Researcher: The target is a helix-turn-helix domain-containing protein from Actinomycetes: MDYLTTNEVAERYRTSPGTVRYWRHIGYGPKSVKAGRRVLYPAAEITKFDEQLAGQQTKGGGGRAA

The starting antibody Fv, numbered sequentially along each chain, is: VH: QVQLVQSGAEVKKPGSSVKVSCKASGGTFKDYIIHWVRQAPGQGLEWMGGIIPIRGVIDYNQRFKGRVTITADESTSTAYMELSSLRSEDTAVYYCARPAQSFEEDLILAYWGQGTLVTVSS VL: DIVMTQTPLSLSVTPGQPASISCRSSQSLLDSGGYTYLHWYLQKPGQSPQLLIYFLSNRASGVPDRFSGSGSGTDFTLKISRVEAEDVGVYYCMQTRQAPFTFGQGTKLEIK

Computed backbone of the complex, before any changes:
Amino acid sequence: MDYLTTNEVAERYRTSPGTVRYWRHIGYGPKSVKAGRRVLYPAAEITKFDEQLAGQQTKGGGGRAA
Amino acid sequence: QVQLVQSGAEVKKPGSSVKVSCKASGGTFKDYIIHWVRQAPGQGLEWMGGIIPIRGVIDYNQRFKGRVTITADESTSTAYMELSSLRSEDTAVYYCARPAQSFEEDLILAYWGQGTLVTVSS
Amino acid sequence: DIVMTQTPLSLSVTPGQPASISCRSSQSLLDSGGYTYLHWYLQKPGQSPQLLIYFLSNRASGVPDRFSGSGSGTDFTLKISRVEAEDVGVYYCMQTRQAPFTFGQGTKLEIK
Repeated sequence: MDYLTTNEVAERYRTSPGTVRYWRHIGYGPKSVKAGRRVLYPAAEITKFDEQLAGQQTKGGGGRAA
Repeated sequence: QVQLVQSGAEVKKPGSSVKVSCKASGGTFKDYIIHWVRQAPGQGLEWMGGIIPIRGVIDYNQRFKGRVTITADESTSTAYMELSSLRSEDTAVYYCARPAQSFEEDLILAYWGQGTLVTVSS
Repeated sequence: DIVMTQTPLSLSVTPGQPASISCRSSQSLLDSGGYTYLHWYLQKPGQSPQLLIYFLSNRASGVPDRFSGSGSGTDFTLKISRVEAEDVGVYYCMQTRQAPFTFGQGTKLEIK
């Protein structure tokens, strides 16, 4: 099962880890799970978020690129 | 290229509410956070909260919890900040701001509206 | 909340001379990814704030080389190597390490 760290998610979306933590704080972005003390992002949740971003581009014109 | 145009100045009585609008143009609206920041006369800047319009995801500074409501309308590319139970110390210029068009810098306020003066007096 | 403290609150500088503005945070703004969540804004008279420096030391687009940012996890400095008339206004540091995001109280720069 593939998981990403907060830093890896940040790299994927070309943003800072602080932005990814803030997304998590407010309930935006890919869903995460706790594995003990660690926060991890399942690859399936990354795929879901990527699909949401793509849909935003096609439905509303313009949007964040994945 | 992004422009943020805010509603005009308002004069309000204590105990009332004000709703400030922030219309975005020249870029994508729905998936970028819109921050709200205020500045009392002769004072510094205070972050109030923000919204990511596409999901209606909202964050508030706890100092304003219970008095501030932040909303957005994707169809008009407009964000709103409503402050209730106004006091004289709420007299301030209210700004909206947002990041540059990219995922890189959601926490960086690259574009600012012109500000909306709200005066609260009896 | 992270408290941001600026010094001085007011600064009067002869044109062509350097200026230095300090900002201190009550908690570290550095994360394990190597980012420092400290930004600088300039508010010119009668204008909205504008971004100068982001993530400690990166100049925003169109900001002249005479502006530089530096610091540690809690102590930060904005330097202007040679002050020009267009640099007048109020300078704010801002932290985005954690919500609620907070600003310093501002440093007013004037030309004497």

The complexes are modelled and the binding outcomes predicted from them, so neither is measured.

Does VH Y32Q/L107S improve binding, or is it a liability?

Modeller: It's a predicted liability. In the starting design, our template, VH Leu107 rests against target Gly18, Thr19 and Tyr22, while VH Tyr32 only grazes target Arg64. Serine probably gives up useful nonpolar contact, but the variant has no reliable pose, and either mutation could be responsible.

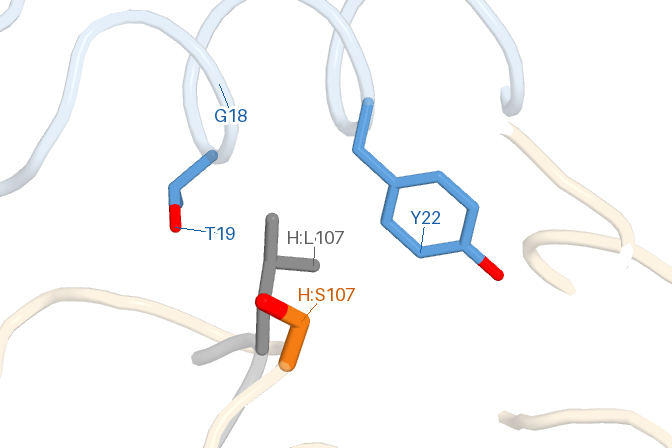
VH L107S overlaid on the template's pose near target Gly18, Thr19 and Tyr22, with the old side chain gray, the new one orange and target residues blue. In every panel, a dashed line is a polar contact in that particular model; the text follows the consensus of the predictions, so the two can differ.

Researcher: Could VH Y32F/I54W with VL D31Y boost affinity?

Modeller: No, predicted binding falls. VL Asp31 forms a salt bridge with target Arg21, which tyrosine cannot replace. VH Ile54 lies against target Gln56, where tryptophan may be too bulky, and VH Tyr32 has little contact to lose. The new geometry is uncertain, so the causes remain tangled.

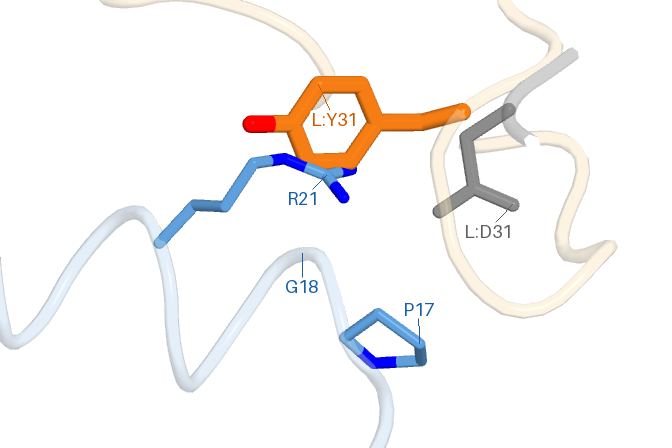
VL D31Y overlaid on the template's pose beside target Pro17, Gly18 and Arg21.

Researcher: Does VL Y35R disrupt association with the target?

Modeller: Yes, modelled association weakens. VL Tyr35 leans on target Ser16 and Pro17, at the start of a helix. The arginine variant cannot be placed confidently; in this template, a flexible, charged chain may be a poor substitute for the ring.

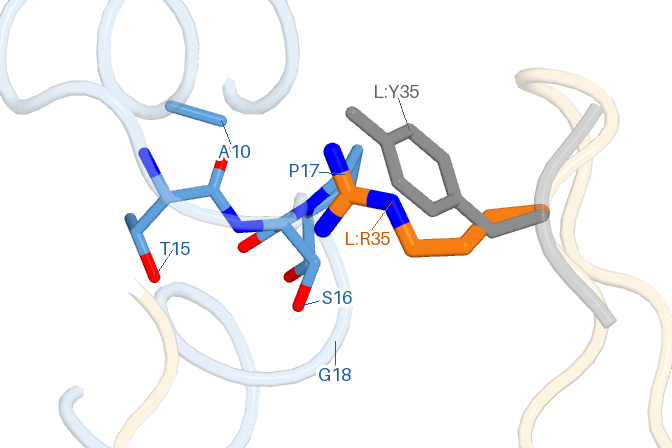
VL Y35R overlaid on the template's pose near target Ser16 and Pro17.

Researcher: Is VL Y37R an improvement or a liability?

Modeller: A liability, by prediction. VL Tyr37 touches target Ser16 and Gly18 and hydrogen-bonds to the Gly18 backbone. Glycine leaves the backbone accessible, and a rigid ring tipped with a hydroxyl plausibly suits that surface better than arginine, though no dependable pose confirms it.

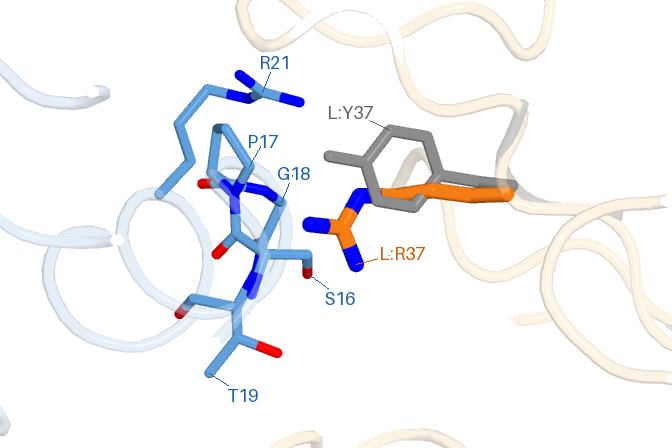
VL Y37R overlaid on the template's pose near target Ser16, Gly18 and Arg21.

Researcher: Could VH R55Y/F103L with VL R97D strengthen binding?

Modeller: Yes, predicted binding rises, and this becomes the template. VL Arg97 puts a positive charge near target Arg21, whereas aspartate makes a salt bridge there. VH Tyr55 touches target Gln52 but lacks arginine's hydrogen bond to it and its contact with target Tyr28. VH Phe103 only brushes target Arg14 and Thr15, and leucine makes no lasting contact. Some packing by VH Leu107 and VL Asp31 also goes. The charge reversal looks the likeliest benefit, but this step doesn't isolate it.

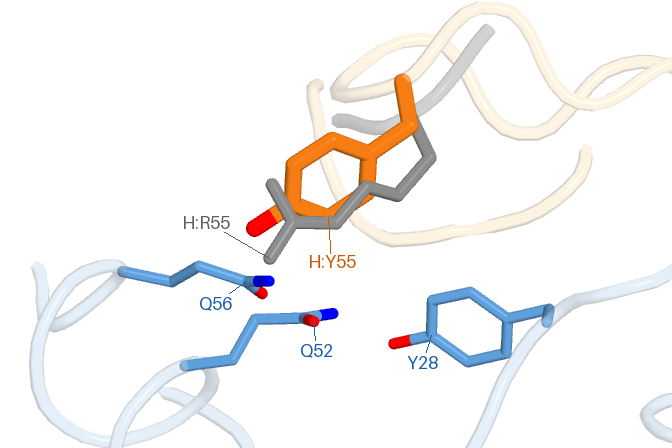
VH R55Y with target Tyr28, Gln52 and Gln56.

Researcher: Does VH K30S/Y32W/I33Y disrupt association?

Modeller: Yes, severely in the prediction, leaving no trustworthy pose. VH Ile33 sits against target Tyr22, while VH Lys30 and Tyr32 hardly reach the target. Several binder side chains already surround Tyr22, so larger rings may crowd it.

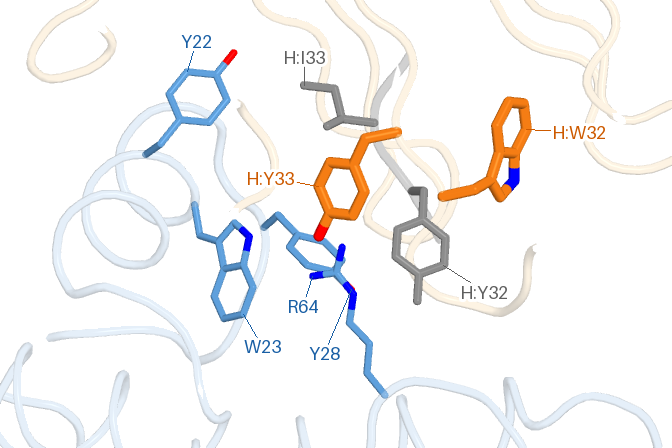
VH Y32W/I33Y overlaid on the template's pose near target Tyr22, Trp23, Tyr28 and Arg64.

Researcher: Does VH D59L/D106I help or hurt?

Modeller: It's predicted to hurt badly. VH Asp59 hydrogen-bonds to target Tyr22 and His25, and VH Asp106 bonds to target Trp23 and pairs with target Arg64. The variant's placement is unresolved, but hydrocarbon side chains can supply none of these polar interactions.

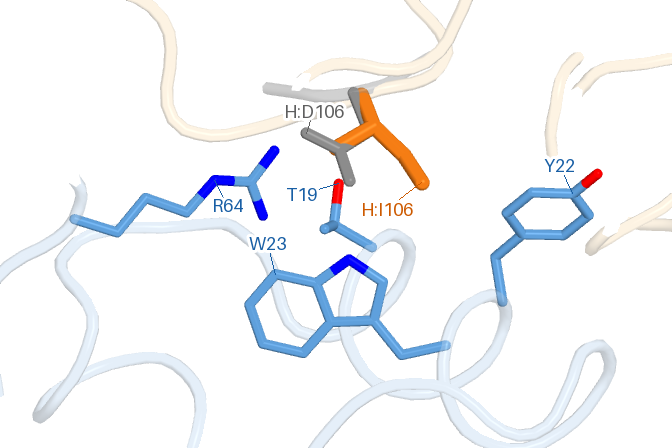
VH D106I overlaid on the template's pose near target Thr19, Trp23 and Arg64.

Researcher: Could reverting with VH Y55R boost affinity?

Modeller: Yes, computed binding improves, and the template takes arginine back. It keeps tyrosine's contact with target Gln52, adds a hydrogen bond there and lies against target Tyr28. Its long stem and polar tip seem to serve both neighbours. Elsewhere, VL Tyr37 gains contact with target Ser16, and the VL Asp97 backbone bonds to target Arg21.

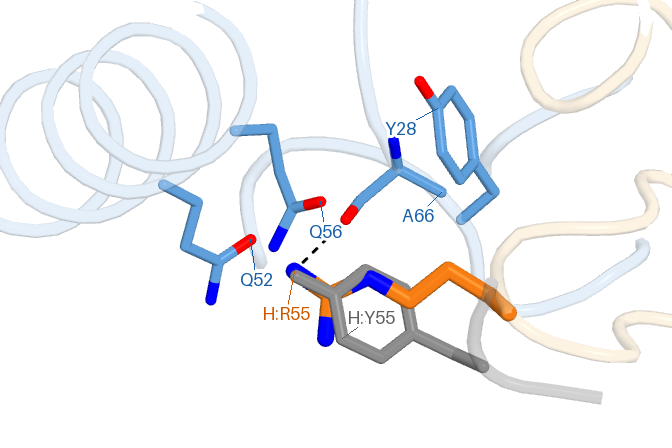
VH Y55R with target Tyr28, Gln52 and Gln56.

Researcher: Does reverting with VL D97R disrupt association?

Modeller: Yes, predicted association is weaker. The salt bridge and backbone hydrogen bond to target Arg21 disappear, and like charges face each other again. This single mutation supports a real preference in the models for aspartate over arginine here, so VL Asp97 stays.

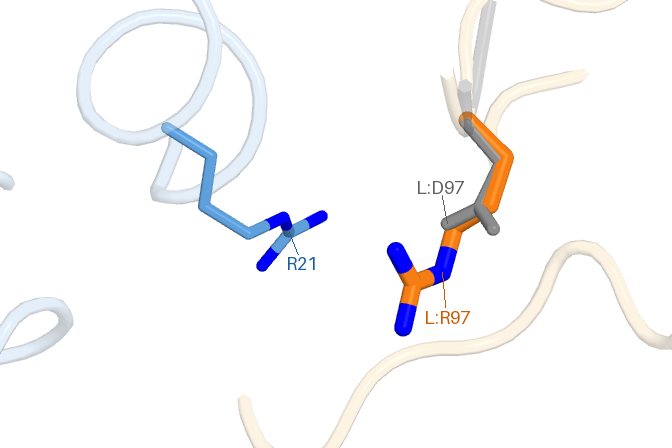
VL D97R with target Arg21.

Researcher: Does VH D59E improve binding, or is it a liability?

Modeller: It's a large predicted liability. VH Asp59 nestles against target Tyr22 and Ile26 while bonding to Tyr22 and His25. Glutamate keeps the charge but adds a methylene, and no convincing pose emerges. That suggests reach matters along this helix and charge alone is insufficient.

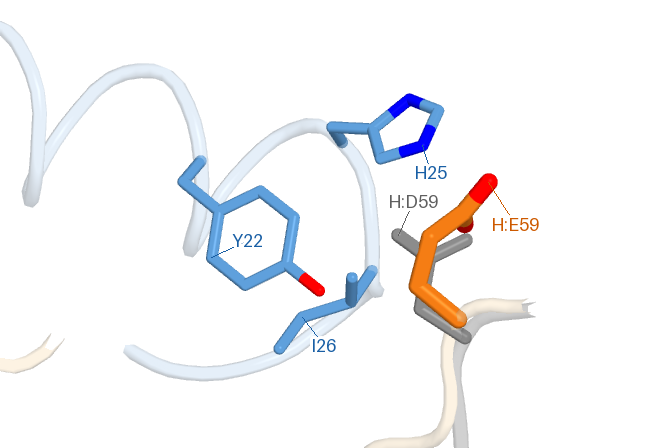
VH D59E overlaid on the template's pose beside target Tyr22, His25 and Ile26.

Researcher: Could VH L107Y with VL D31S tighten binding?

Modeller: No, binding is expected to drop sharply. VH Leu107 touches target Tyr22, where a larger ring may not fit, and serine removes VL Asp31's salt bridge to target Arg21. Without a reliable structure or separate mutations, the loss can't be assigned.

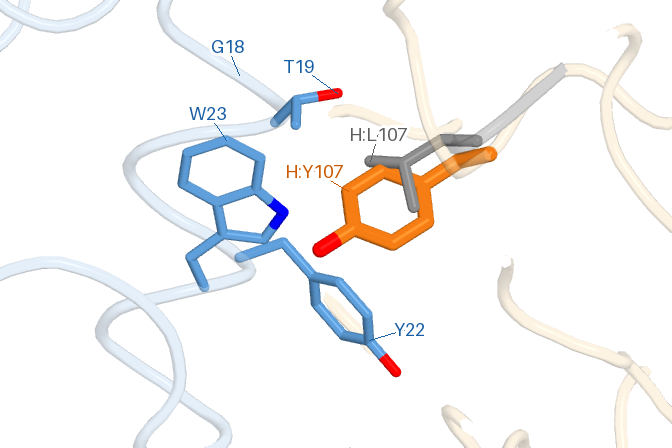
VH L107Y overlaid on the template's pose near target Gly18, Thr19, Tyr22 and Trp23.

Researcher: Does VH D31Y disrupt association?

Modeller: Yes, modelled association declines. VH Asp31 hydrogen-bonds to the backbone of target Arg64. Tyrosine spreads over target Gln56, Gln57, Gly62 and Gly63, bonds to the Gln56 backbone and reaches Arg64 through its own backbone. VH Val57 also gains contact with target Tyr28. These broader contacts don't explain the decline.

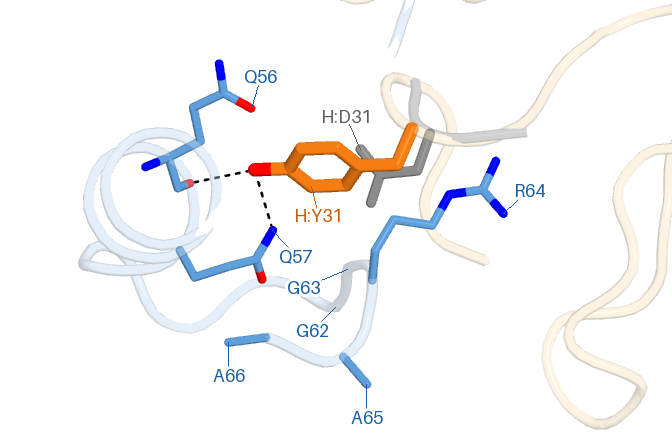
VH D31Y with target Gln56, Gln57, Gly62, Gly63 and Arg64.

Researcher: Is VH K30Q/D59T/E105N a gain or a liability?

Modeller: A major predicted liability, with no settled pose. VH Glu105 hydrogen-bonds to target Thr15, Ser16 and Thr19, a hydroxyl-rich patch that neutral asparagine may hold less well. Threonine may also lose VH Asp59's bonds to target Tyr22 and His25. VH Lys30 merely skims target Gln56, making the lost acids the likelier causes.

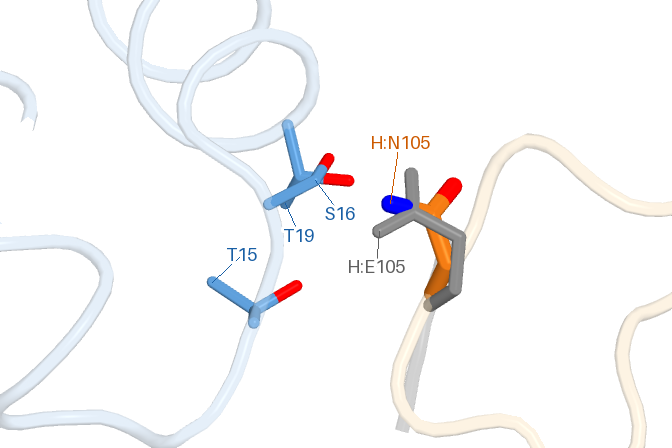
VH E105N overlaid on the template's pose beside target Thr15, Ser16 and Thr19.

Researcher: Could VH R55E boost affinity?

Modeller: No, predicted binding is far weaker. VH Arg55 spans target Tyr28 and Gln52. Glutamate is shorter, oppositely charged and unable to donate arginine's hydrogen bond. Its placement is uncertain, but since tyrosine also trails arginine, this position seems to favor a long, cationic donor.

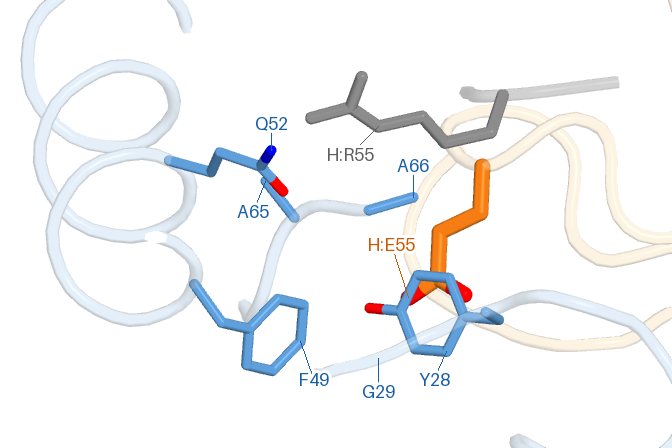
VH R55E overlaid on the template's pose near target Tyr28, Phe49 and Gln52.

Researcher: Does VH E105D with VL Y35R disrupt association?

Modeller: No, predicted association is greatly promoted, and both enter the template. The shorter VH Asp105 keeps hydrogen bonds to target Ser16 and Thr19, giving up those to Thr15 and the Ser16 backbone. Its neighbour VH Glu104 gains a salt bridge with target Arg14 and moves its backbone bond from Thr15 to Ser16. VL Arg35 touches target Ser16 but no longer Pro17, and VH Val57 gains contact with target Tyr28. Bonds from VH Asp59 to target His25 and VH Asp106 to target Trp23 are lost.

The shorter acid may let CDR-H3 settle more favorably. VL Y35R alone is unfavorable in the starting template, which points toward VH E105D, but the two may depend on each other.

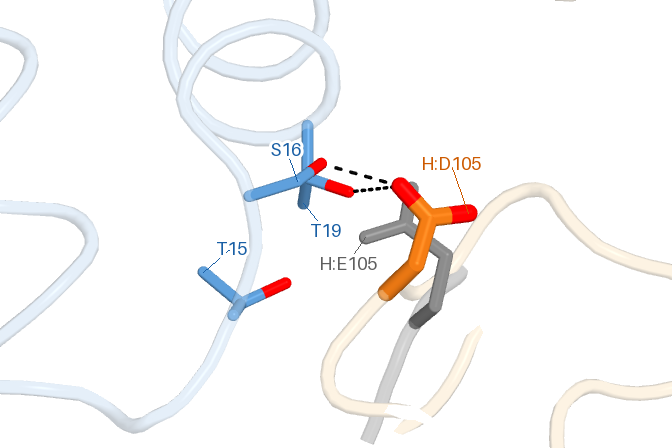
VH E105D with target Thr15, Ser16 and Thr19.

Researcher: Does VH D105Y with VL Y37L help or hurt?

Modeller: It hurts greatly in the prediction. Tyrosine puts a bulky ring where VH Asp105 bonds to target Ser16 and Thr19, and leucine lacks the hydroxyl that VL Tyr37 offers the target's Gly18 backbone. Either could loosen the hold on the start of this helix; the pose is too uncertain to say.

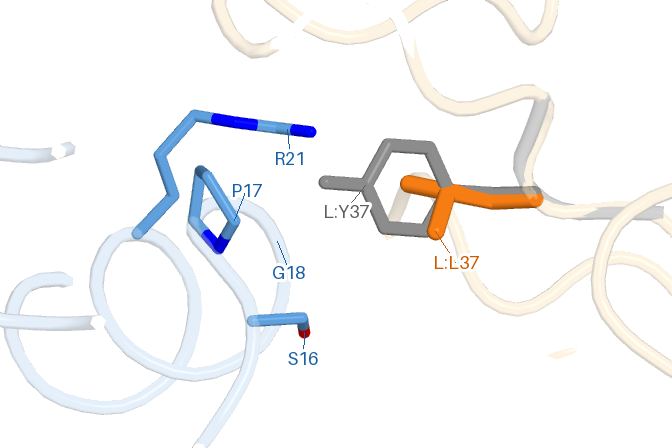
VL Y37L overlaid on the template's pose near target Ser16, Pro17 and Gly18.

Researcher: Could VH K30S strengthen binding?

Modeller: No, predicted binding stays about level, and the template is unchanged. VH Lys30's hydrogen bond to the target's Gln56 backbone goes, serine finds no stable partner, and VH Thr28 picks up contact with target Gly62. The lysine seems dispensable, hinting that the aromatic mutations explain the earlier VH K30S/Y32W/I33Y result.

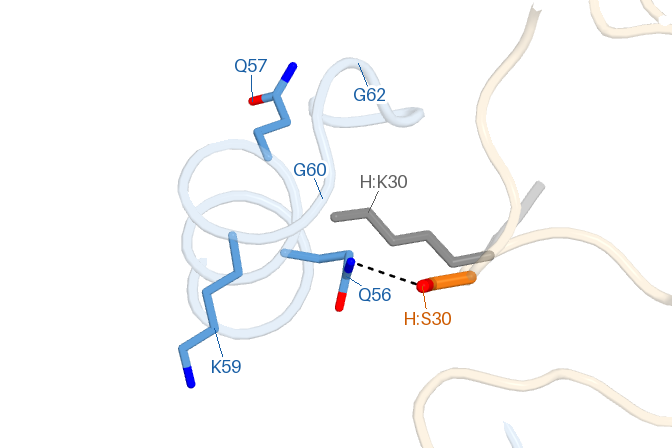
VH K30S with target Gln56, Gln57 and Gly62.

Researcher: Which design is best overall?

Modeller: The one carrying VH F103L/E105D and VL Y35R/R97D. Its interface is modelled confidently, and its predicted binding is far better than the start's: VH: QVQLVQSGAEVKKPGSSVKVSCKASGGTFKDYIIHWVRQAPGQGLEWMGGIIPIRGVIDYNQRFKGRVTITADESTSTAYMELSSLRSEDTAVYYCARPAQSLEDDLILAYWGQGTLVTVSS VL: DIVMTQTPLSLSVTPGQPASISCRSSQSLLDSGGRTYLHWYLQKPGQSPQLLIYFLSNRASGVPDRFSGSGSGTDFTLKISRVEAEDVGVYYCMQTDQAPFTFGQGTKLEIK

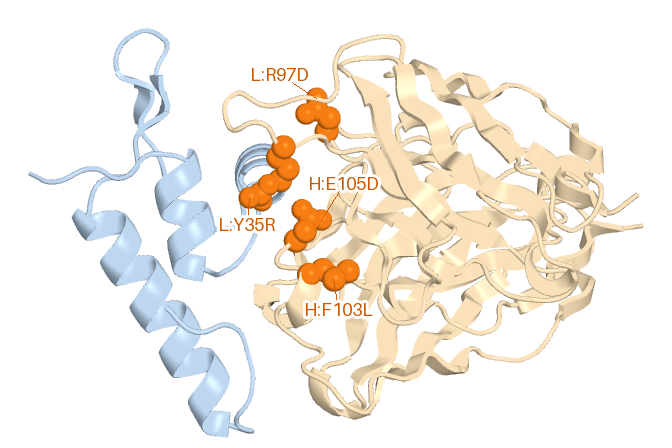
The whole final complex, with the target pale blue, the binder pale orange and side chains that differ from the start as orange spheres.

Researcher: What does this target want from a binder?

Modeller: The predictions favor acids facing its arginines: VL Asp97 at target Arg21, the best-supported case, along with VH Glu104 at Arg14 and VH Asp106 at Arg64. They favor short acids at its hydroxyl groups: VH Asp59 at target Tyr22 and, alongside VL Arg35, VH Asp105 at target Ser16 and Thr19. They also favor VH Arg55 across target Tyr28 and Gln52, VL Tyr37 against target Gly18 and, less certainly, aliphatic VH Ile33 and Leu107 around target Tyr22.

They disfavor a positive charge at VL 97, a longer acid at VH 59, glutamate at VH 55 and tyrosine at VH 31, despite its extra contacts. Combinations that strip the interface acids or add rings around target Tyr22 also fare poorly, while VH 30 appears to tolerate serine.